Designing a nanobody against a mixed-charge face of a Chloroflexota prolyl isomerase

The difficulty of this site is that it asks for several chemistries at once. Greasy and aromatic side chains lie close to exposed acids, lysines and an arginine, and loops offer backbone groups that want hydrogen-bonding partners. A binder must fill the greasy part without burying unmatched charge beside it. The target is a peptidyl-prolyl cis-trans isomerase from Chloroflexota, an enzyme class that speeds the rotation of peptide bonds preceding proline. The binder is a nanobody, which contacts its target mainly through three loops, CDR1, CDR2 and CDR3. Every structure and binding effect below is a computed prediction; nothing here has been measured.

Residues are numbered sequentially along each chain, not by an antibody scheme. In each trial, the parent sequence is the best design up to that point.

Target sequence: MAIDPSKTYIATIKTEKGDVKVELLPKEAPETVNNFVFLARDGFYNGVIFYRVVADKDGQIHLAQAGDPTGTGSGGPGYTLPVEQTTESFSAGVLAMAKPNEAGTPNNGSQFFITLKDEPTFDGKYTVFGKVVSGLDVLNGFAPRDPQLEKDPEPGTPIQSITVEEG
Starting binder sequence: EVQLVESGGGTVQPGGSLRLSCEVSGTISFSYAMGWDRQAPGKQRELVATISTDGGTDYADSVKGRFAISRDKDKNTVYLEMNNLKPEDTAVYYCDVLIRHPPGTNPETSWGQGTQVTVSS

Predicted complex (target, then binder):
């Protein structure tokens, strides 16, 4: 494990539309945070898009999802992660790992999502590993998009880089 | 939960036309794609037509140029216009909905109960 769970970790997700800063939760989800920091520092997320931006019927964005280098929803880093049970409630500004729909499946090894709305139906179902400290308004400016439901989706917003600072 | 109710099936002569409808109801808070499958007796279910959330359409080769899928977003209804019907089009036609669970990495499909289409001379 390359991280020290007793330290503070701030990830900055840089996009052309602005920065999203997230305080990671290494005590709550140590293996998940360790993996995310490794991939971020390796440059794995550079150029990876927010391939899925989910809006309700009123046009309100509920979450933004990224971390698939293929941009299709089917990709990942070539491995999965065990789900770490976390007790964080899904309020607006939660960073968590994405996974397949089927119950009991492990996390995708790189796909993550950030909530823009309270999503209490997600409680206990996903590994929460961060909380947004600034930049939710940046995500709220993304266009809704789902390449698995659209024939010709608009281009997704790329992650320019993810930097991680230790305190 | 999503509920799908197909209608518009029936018996027609070869060369005839039918319009199938599928009304989608239930808890649908997010975007979804729709389509039609069919299953003839003793055969596997096959995809007939799909309509994406952005309005893009795709068809099985066996129905291309004869069938048209369309969607009324205001009524949560999808239609299948079936023209120049042939005996080999005889099947149960199922409406389907492609849903993505937030924050799933893969979609799920739900199907209706089906409507019978019979093309006989």
């Amino acid at each position: 494990m390359a991280i020290d769970p007793s330290k503070t970790y701030i990830a900055t997700i840089k996009t052309e539309k602005g920065d999203v800063k997230v305080e990671l939760l290494p005590k709550e989800a140590p293996e998940t945070v360790n993996n995310f920091v490794f991939l971020a520092r390796d440059g794995f997320y550079n150029g990876v898009i927010f391939y899925r931006v989910v809006a309700d019927k009123d046009g309100q964005i509920h979450l933004a999802q990224a971390g698939d280098p293929t941009g299709t929803g089917s990709g990942g880093p070539g491995y999965t992660l065990p789900v770490e049970q976390t007790t964080e409630s899904f309020s607006a500004g939660v960073l968590a790992m994405a996974k397949p729909n089927e119950a009991g499946t492990p996390n995708n090894g790189s796909q993550f999502f950030i909530t823009l709305k309270d999503e209490p139906t997600f409680d206990g179902k996903y590994t929460v590993f961060g909380k947004v400290v600034s930049g939710l308004d940046v995500l709220n400016g993304f266009a809704p998009r789902d390449p698995q439901l659209e024939k010709d989706p608009e281009p997704g917003t790329p992650i320019q880089s993810i930097t991680v600072e230790e305190g | 939960e999503v509920q799908l109710v197909e209608s518009g099936g029936g018996t027609v002569q070869p060369g005839g036309s039918l319009r199938l409808s599928c009304e989608v109801s239930g808890t649908i808070s997010f975007s979804y794609a729709m389509g039609w499958d069919r299953q003839a007796p003793g055969k596997q279910r096959e995809l007939v037509a799909t309509i994406s959330t952005d309005g893009g359409t795709d068809y099985a080769d066996s129905v291309k140029g004869r069938f048209a899928i369309s969607r009324d977003k205001d009524k949560n209804t999808v239609y299948l216009e079936m023209n120049n019907l042939k005996p080999e089009d005889t099947a149960v036609y199922y409406c389907d909905v492609l849903i993505r669970h937030p924050p799933g990495t893969n979609p799920e499909t739900s199907w209706g109960q089906g409507t019978q289409v019979t093309v006989s001379s």

Trial 1. It seems that S52E, when placed in the parent sequence, is strongly unfavorable to predicted binding. Ser52 sits in the binder's CDR2, where its small side chain rests against the target's Glu150 and Lys151. With glutamate there, the model no longer settles on a trustworthy placement, so no new contacts can be read. A likely reason is that the change sets a negative charge beside Glu150, and any attraction to Lys151 does not make up for it. Ser52 stays.

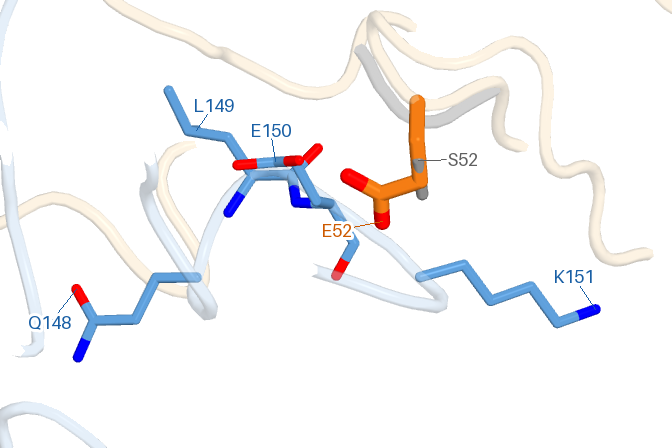
Close-up of S52E, with the old side chain gray, the new one orange and the target's Gln148, Leu149, Glu150 and Lys151 blue. Dashes in these pictures mark polar contacts in a single prediction; some don't hold up in repeat predictions, and the text doesn't count them.

Trial 2. Bearing the R100N substitution, the binder is predicted to bind the target more strongly. Arg100, in CDR3, forms a salt bridge with the target's Asp146 and a hydrogen bond to Gln148, but it also lies close to the target's Arg52, which carries the same charge. Asn100 gives up the salt bridge yet still hydrogen-bonds to Asp146 and Gln148 and touches Leu149. The gain may come from removing the repulsion with Arg52 while keeping polar contact. Elsewhere, Pro103 picks up Leu63, while Thr105 loses its backbone pairing with Lys99. R100N is carried forward.

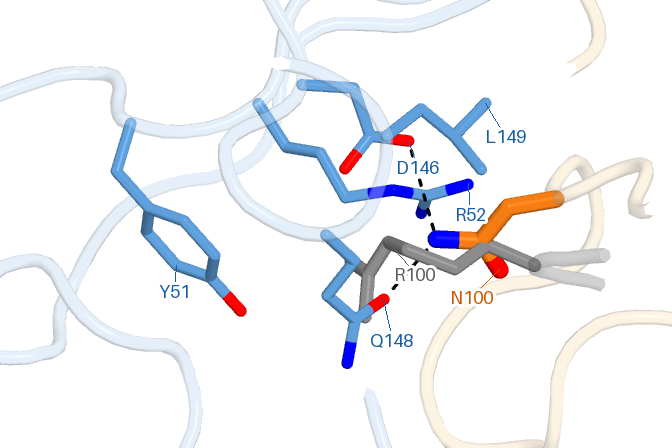
Close-up of R100N, showing the target's Tyr51, Arg52, Asp146, Gln148 and Leu149.

Trial 3. Relative to the parent sequence, P103A is predicted to leave the association with the target essentially unaltered. Pro103, in CDR3, lies among the target's Leu63, Ala98, Phe113, Phe122 and Tyr126. The smaller alanine keeps the three aromatic neighbors but loses Leu63, Ala98 and a backbone hydrogen bond to Tyr126. Small new contacts made by Phe30, Asn100 and His101 may offset that loss. With no predicted advantage, the change is not adopted, and Pro103 remains.

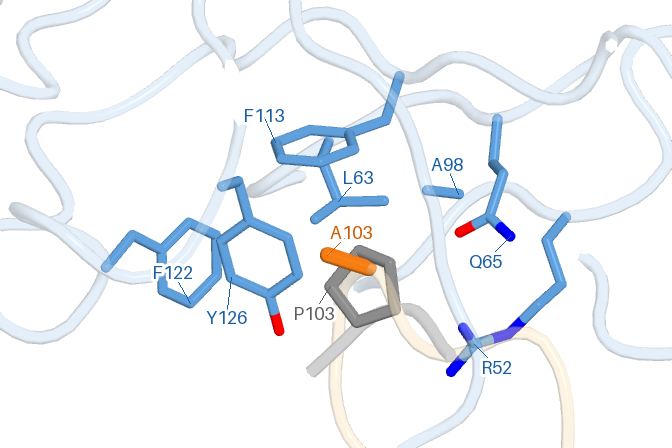
Close-up of P103A, showing the target's Arg52, Leu63, Gln65, Ala98, Phe113, Phe122 and Tyr126.

Trial 4. Computed S29G + P103I vs. the parent sequence; outcome strongly negative for predicted binding. Ser29, in CDR1, pairs backbone to backbone with the target's Lys57, and Pro103 fills the aromatic pocket described above. With both changes present, the binder has no dependable modelled placement. Isoleucine may be too bulky or the wrong shape for the pocket, but glycine could also loosen CDR1, and the pair cannot be separated here. Neither change is kept.

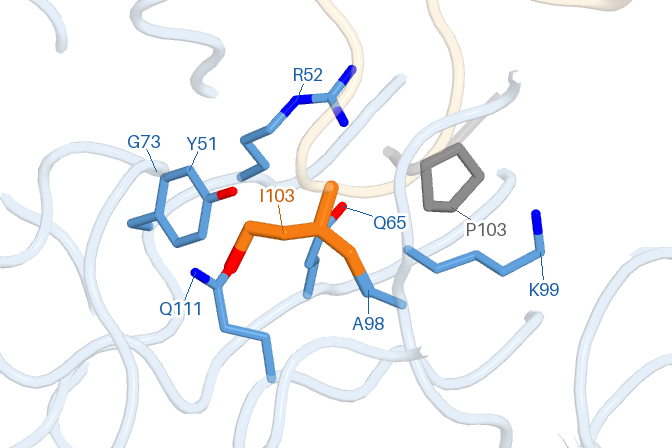
Close-up of P103I, from the pair S29G + P103I, showing the target's Tyr51, Arg52, Gln65, Gly73, Ala98, Lys99 and Gln111.

Trial 5. It seems that N100A + P103L, when placed in the parent sequence, is strongly unfavorable to predicted binding. Asn100 supplies hydrogen bonds to the target's Asp146 and Gln148, which alanine's side chain cannot make, while leucine replaces the compact ring of Pro103 in the aromatic pocket. Again the model gives no reliable placement. Lost polar contact and poor fit are both plausible causes, and the blame cannot be divided. Asn100 and Pro103 both stay.

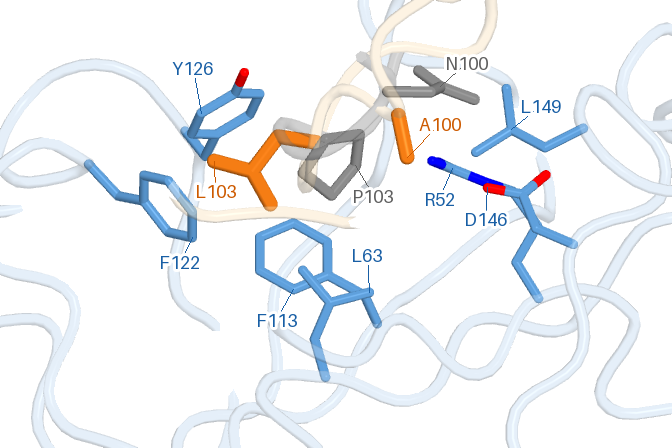
Close-up of N100A + P103L, showing the target's Arg52, Leu63, Phe113, Phe122, Tyr126, Asp146 and Leu149.

Trial 6. Bearing the F30L substitution, the binder is predicted to bind the target less strongly. Phe30, in CDR1, lies against the target's Val54, Asp56 and His62. Leucine keeps only the contact with His62. The likely reason is that leucine lacks the broad aromatic ring needed to cover this patch. Phe30 is retained.

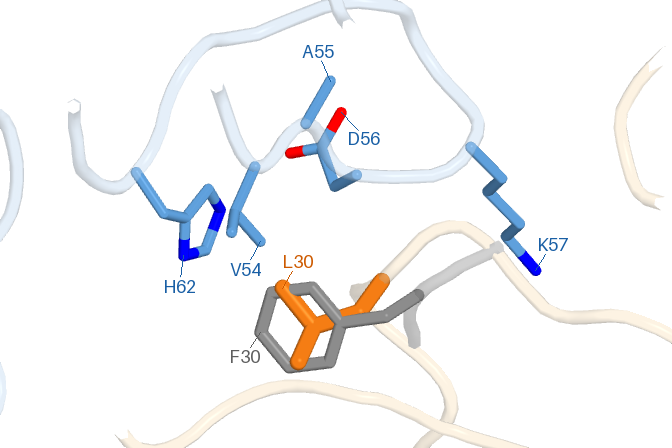
Close-up of F30L, showing the target's Val54, Ala55, Asp56, Lys57 and His62.

Trial 7. Relative to the parent sequence, D54H is predicted to weaken the association with the target. Asp54, in CDR2, sits uncomfortably near the like-charged Glu150, but its side chain also hydrogen-bonds to the target's backbone at Lys151 and Asp152. Histidine loses those bonds and leans on Pro144 instead, and neighboring Thr53 gives up its contacts with Leu149. The lost backbone bonds probably outweigh any relief from the charge clash. Asp54 stays.

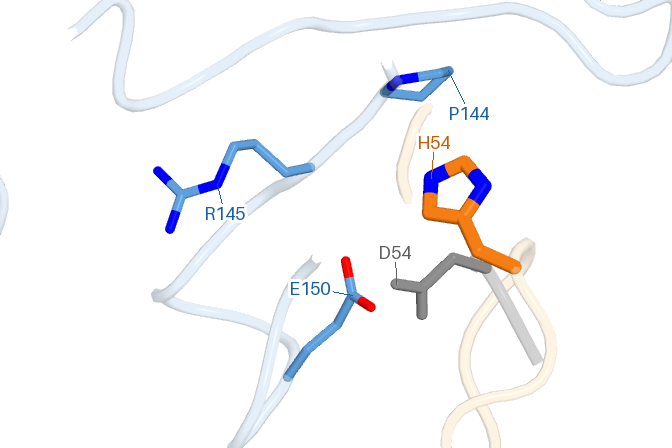
Close-up of D54H, showing the target's Pro144, Arg145 and Glu150.

Trial 8. Computed F30I vs. the parent sequence; outcome negative for predicted binding. Where Phe30 rests firmly on the target's Val54, Asp56 and His62, isoleucine makes only glancing contact with Val54, Ala55 and Asp56. The nearby backbone pairing between Ser29 and the target's Lys57 is also lost. As with leucine, the likely shortfall is the missing aromatic surface. Phe30 stays.

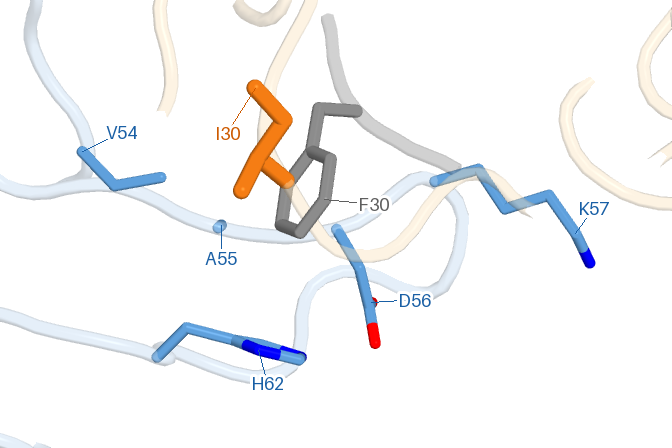
Close-up of F30I, showing the target's Val54, Ala55, Asp56, Lys57 and His62.

Trial 9. It seems that S52I + L98D, when placed in the parent sequence, is strongly unfavorable to predicted binding. Ser52 touches the target's Glu150, and Leu98, in CDR3, meets Leu149 in a greasy contact. No credible placement emerges for the double variant. The aspartate would set a charge against a hydrophobic neighbor, and the isoleucine would put a greasy group beside an acid; either could do harm, and the trial does not say which does. Both original residues stay.

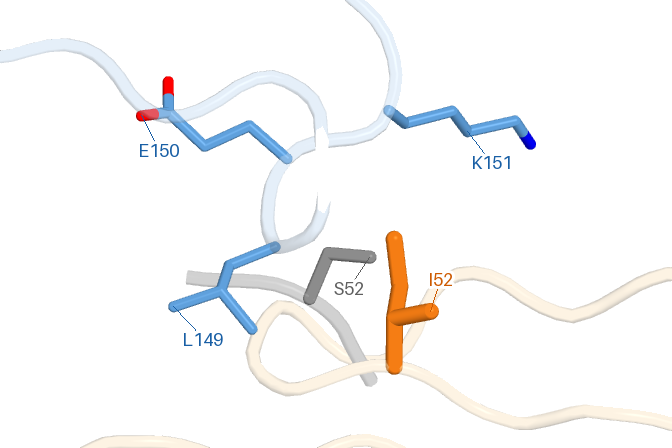
Close-up of S52I, from the pair S52I + L98D, showing the target's Leu149, Glu150 and Lys151.

Trial 10. Bearing the D54S substitution, the binder is predicted to bind the target less strongly. Serine removes the like-charge contact and even hydrogen-bonds to the target's Glu150. It does not, however, keep the bonds that Asp54 makes to the backbone at Lys151 and Asp152, and the backbone bonds from Thr53 to Leu149 and from Thr57 to Lys151 disappear too. Serine is probably too short to do aspartate's job. Asp54 stays.

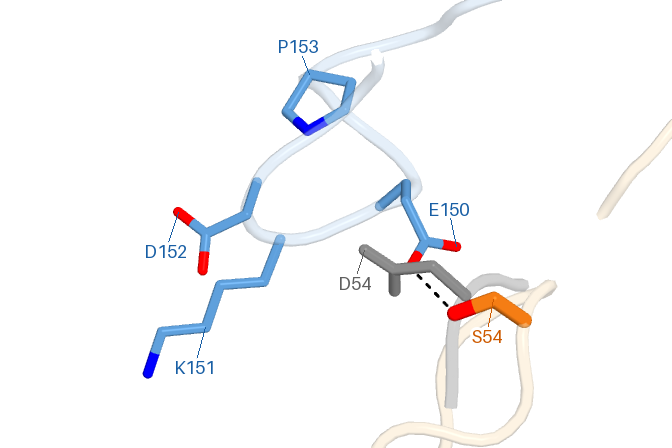
Close-up of D54S, showing the target's Glu150, Lys151, Asp152 and Pro153.

Trial 11. Relative to the parent sequence, G104R + N106E is predicted to strengthen the association with the target. Both positions are in CDR3. Gly104 had paired its backbone with the target's Ala98, while Asn106 had no steady contact. Now Arg104 lies against Asn101 and its backbone bonds to Arg52, while Glu106 pairs its backbone with Pro100, rests on that proline and hydrogen-bonds to Asn101. Longer polar side chains probably reach this loop better, though the pair does not show how much each contributes. Some CDR1 contacts are lost, including that of Phe30 with His62. Both changes are carried forward.

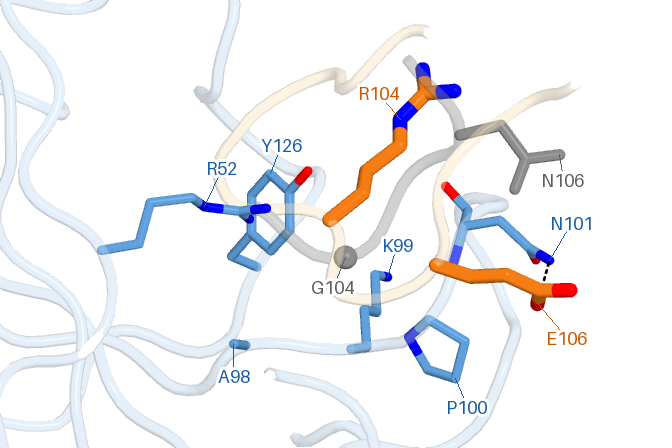
Close-up of G104R + N106E, showing the target's Arg52, Ala98, Lys99, Pro100, Asn101 and Tyr126.

Trial 12. Computed I28D vs. the parent sequence; outcome positive for predicted binding. Position 28, in CDR1, has no steady contact with the target before or after the change, and Leu98 even loses its contact with Leu149. The contacts therefore do not explain the gain. One possibility is that a charged side chain suits a position away from the interface better than a greasy one. I28D is carried forward.

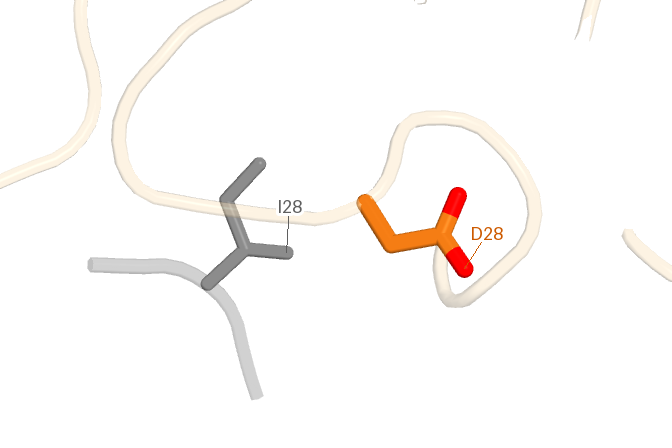
Close-up of I28D, where no target residue is close enough to be drawn.

Trial 13. It seems that A33L, when placed in the parent sequence, is unfavorable to predicted binding. Ala33, in CDR1, only grazes the target's Leu149, whereas leucine presses properly against it. The added greasy contact does not bring a predicted gain, and the contacts do not show why; the larger side chain may crowd its surroundings. Ala33 stays.

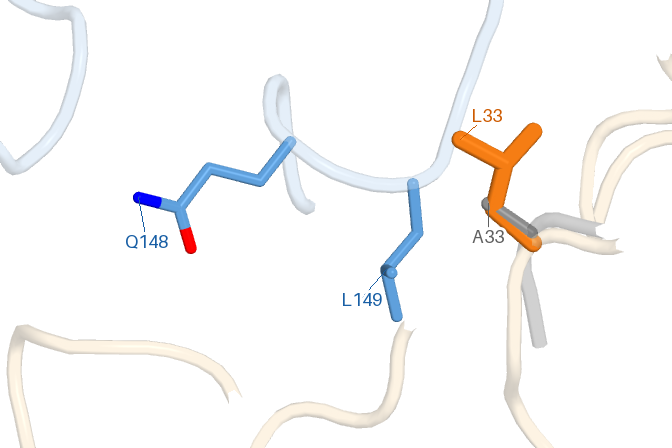
Close-up of A33L, showing the target's Gln148 and Leu149.

Trial 14. Bearing the S52T substitution, the binder is predicted to bind the target less strongly. Threonine keeps serine's contacts with the target's Glu150 and Lys151 and adds Leu149, but the backbone hydrogen bond from Pro103 to Arg52 is lost. Even one extra methyl group may be more than this spot accepts comfortably. Ser52 stays.

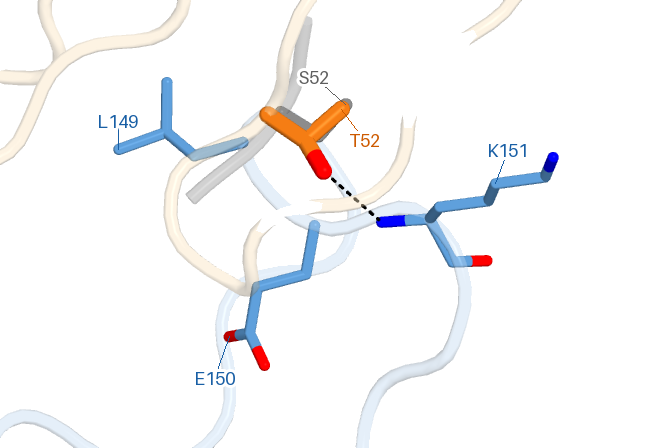
Close-up of S52T, showing the target's Leu149, Glu150 and Lys151.

Trial 15. Relative to the parent sequence, E106N is predicted to weaken the association with the target greatly. This restores the starting residue at position 106 while leaving Arg104 in place. Glu106 pairs its backbone with the target's Pro100 and rests against it; with asparagine, the model finds no placement it can support. Asparagine is shorter and uncharged, and one or both differences probably matter here. The result singles out Glu106 as important alongside Arg104, so it stays.

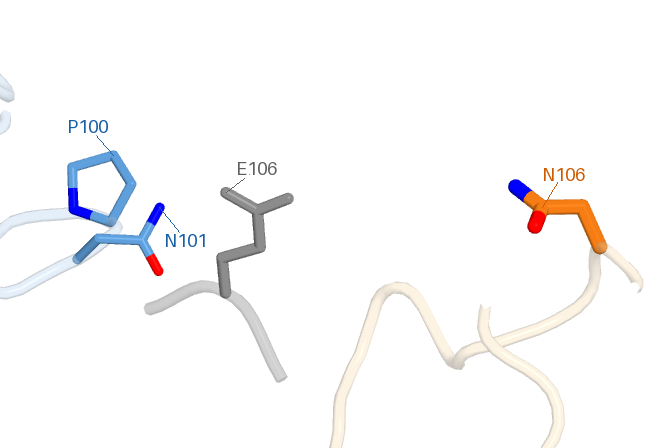
Close-up of E106N, showing the target's Pro100 and Asn101.

Trial 16. Computed D54Y vs. the parent sequence; outcome negative for predicted binding. Tyrosine gains contacts with the target's Pro144 and Arg145, stays against Glu150 and hydrogen-bonds to the backbone of Ala55. It loses Asp54's bonds to the backbone at Lys151 and Asp152, and Thr53 loses its hydrogen bonds to Leu149. More surface contact apparently does not replace that polar network. Asp54 stays.

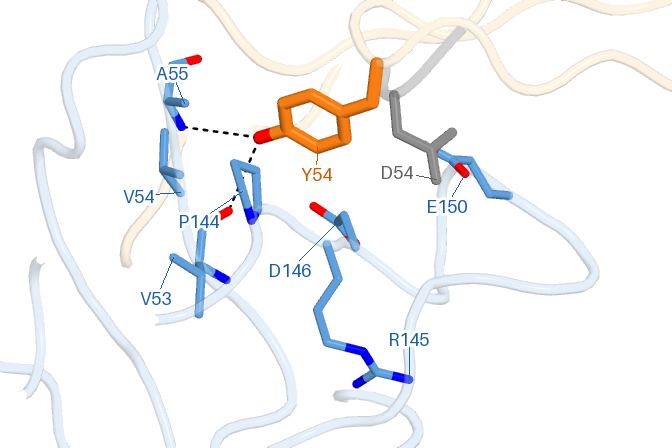
Close-up of D54Y, showing the target's Val53, Val54, Ala55, Pro144, Arg145, Asp146 and Glu150.

The overall best design is the parent sequence of that last comparison. It carries I28D, R100N, G104R and N106E, and is predicted to bind far more strongly than the starting binder.

Best binder sequence: EVQLVESGGGTVQPGGSLRLSCEVSGTDSFSYAMGWDRQAPGKQRELVATISTDGGTDYADSVKGRFAISRDKDKNTVYLEMNNLKPEDTAVYYCDVLINHPPRTEPETSWGQGTQVTVSS

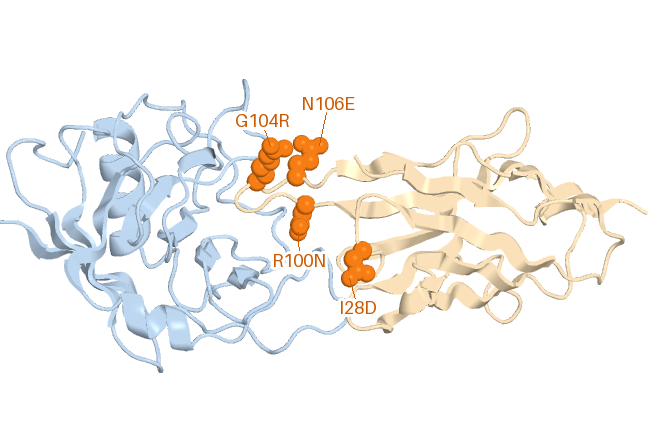
The whole complex, with the target pale blue, the binder pale orange and the side chains that differ from the start shown as orange spheres.

What this target wants from a binder, as far as these predictions go, is a polar CDR2 and a CDR3 that combines a compact greasy tip with well-placed polar groups. In CDR2, they favor aspartate at position 54, whose bonds to the target's backbone at Lys151 and Asp152 were not reproduced by histidine, serine or tyrosine. Position 52 favors small serine: threonine was worse and glutamate much worse, while isoleucine was tried only alongside another change. Thr53 and Thr57 add backbone bonds to Leu149 and Lys151 but were never varied.

In CDR3, position 100 favors a neutral hydrogen-bonding side chain that can serve Asp146 and Gln148 without bringing positive charge near Arg52. Position 103 favors something compact among Phe113, Phe122 and Tyr126. Proline and alanine scored alike there, while the bulkier isoleucine and leucine appeared only in pairs that did badly, so the case against them is suggestive. Glutamate at 106 is well supported when Arg104 is present. Arg104 itself, which forms a salt bridge with the target's Glu102 in the best design, was never tested alone.

In CDR1, phenylalanine at 30 outperformed leucine and isoleucine, but those tests predate the later changes, and Phe30 has no steady contact in the best design, so its role there is less certain. Alanine is favored over leucine at 33, and aspartate over isoleucine at 28, for reasons the contacts leave open.

The predictions advise against extra negative charge beside Glu150, positive charge crowding Arg52, and added bulk pursued for its own sake: at positions 33, 52 and 54, larger side chains gained contacts and still fared worse.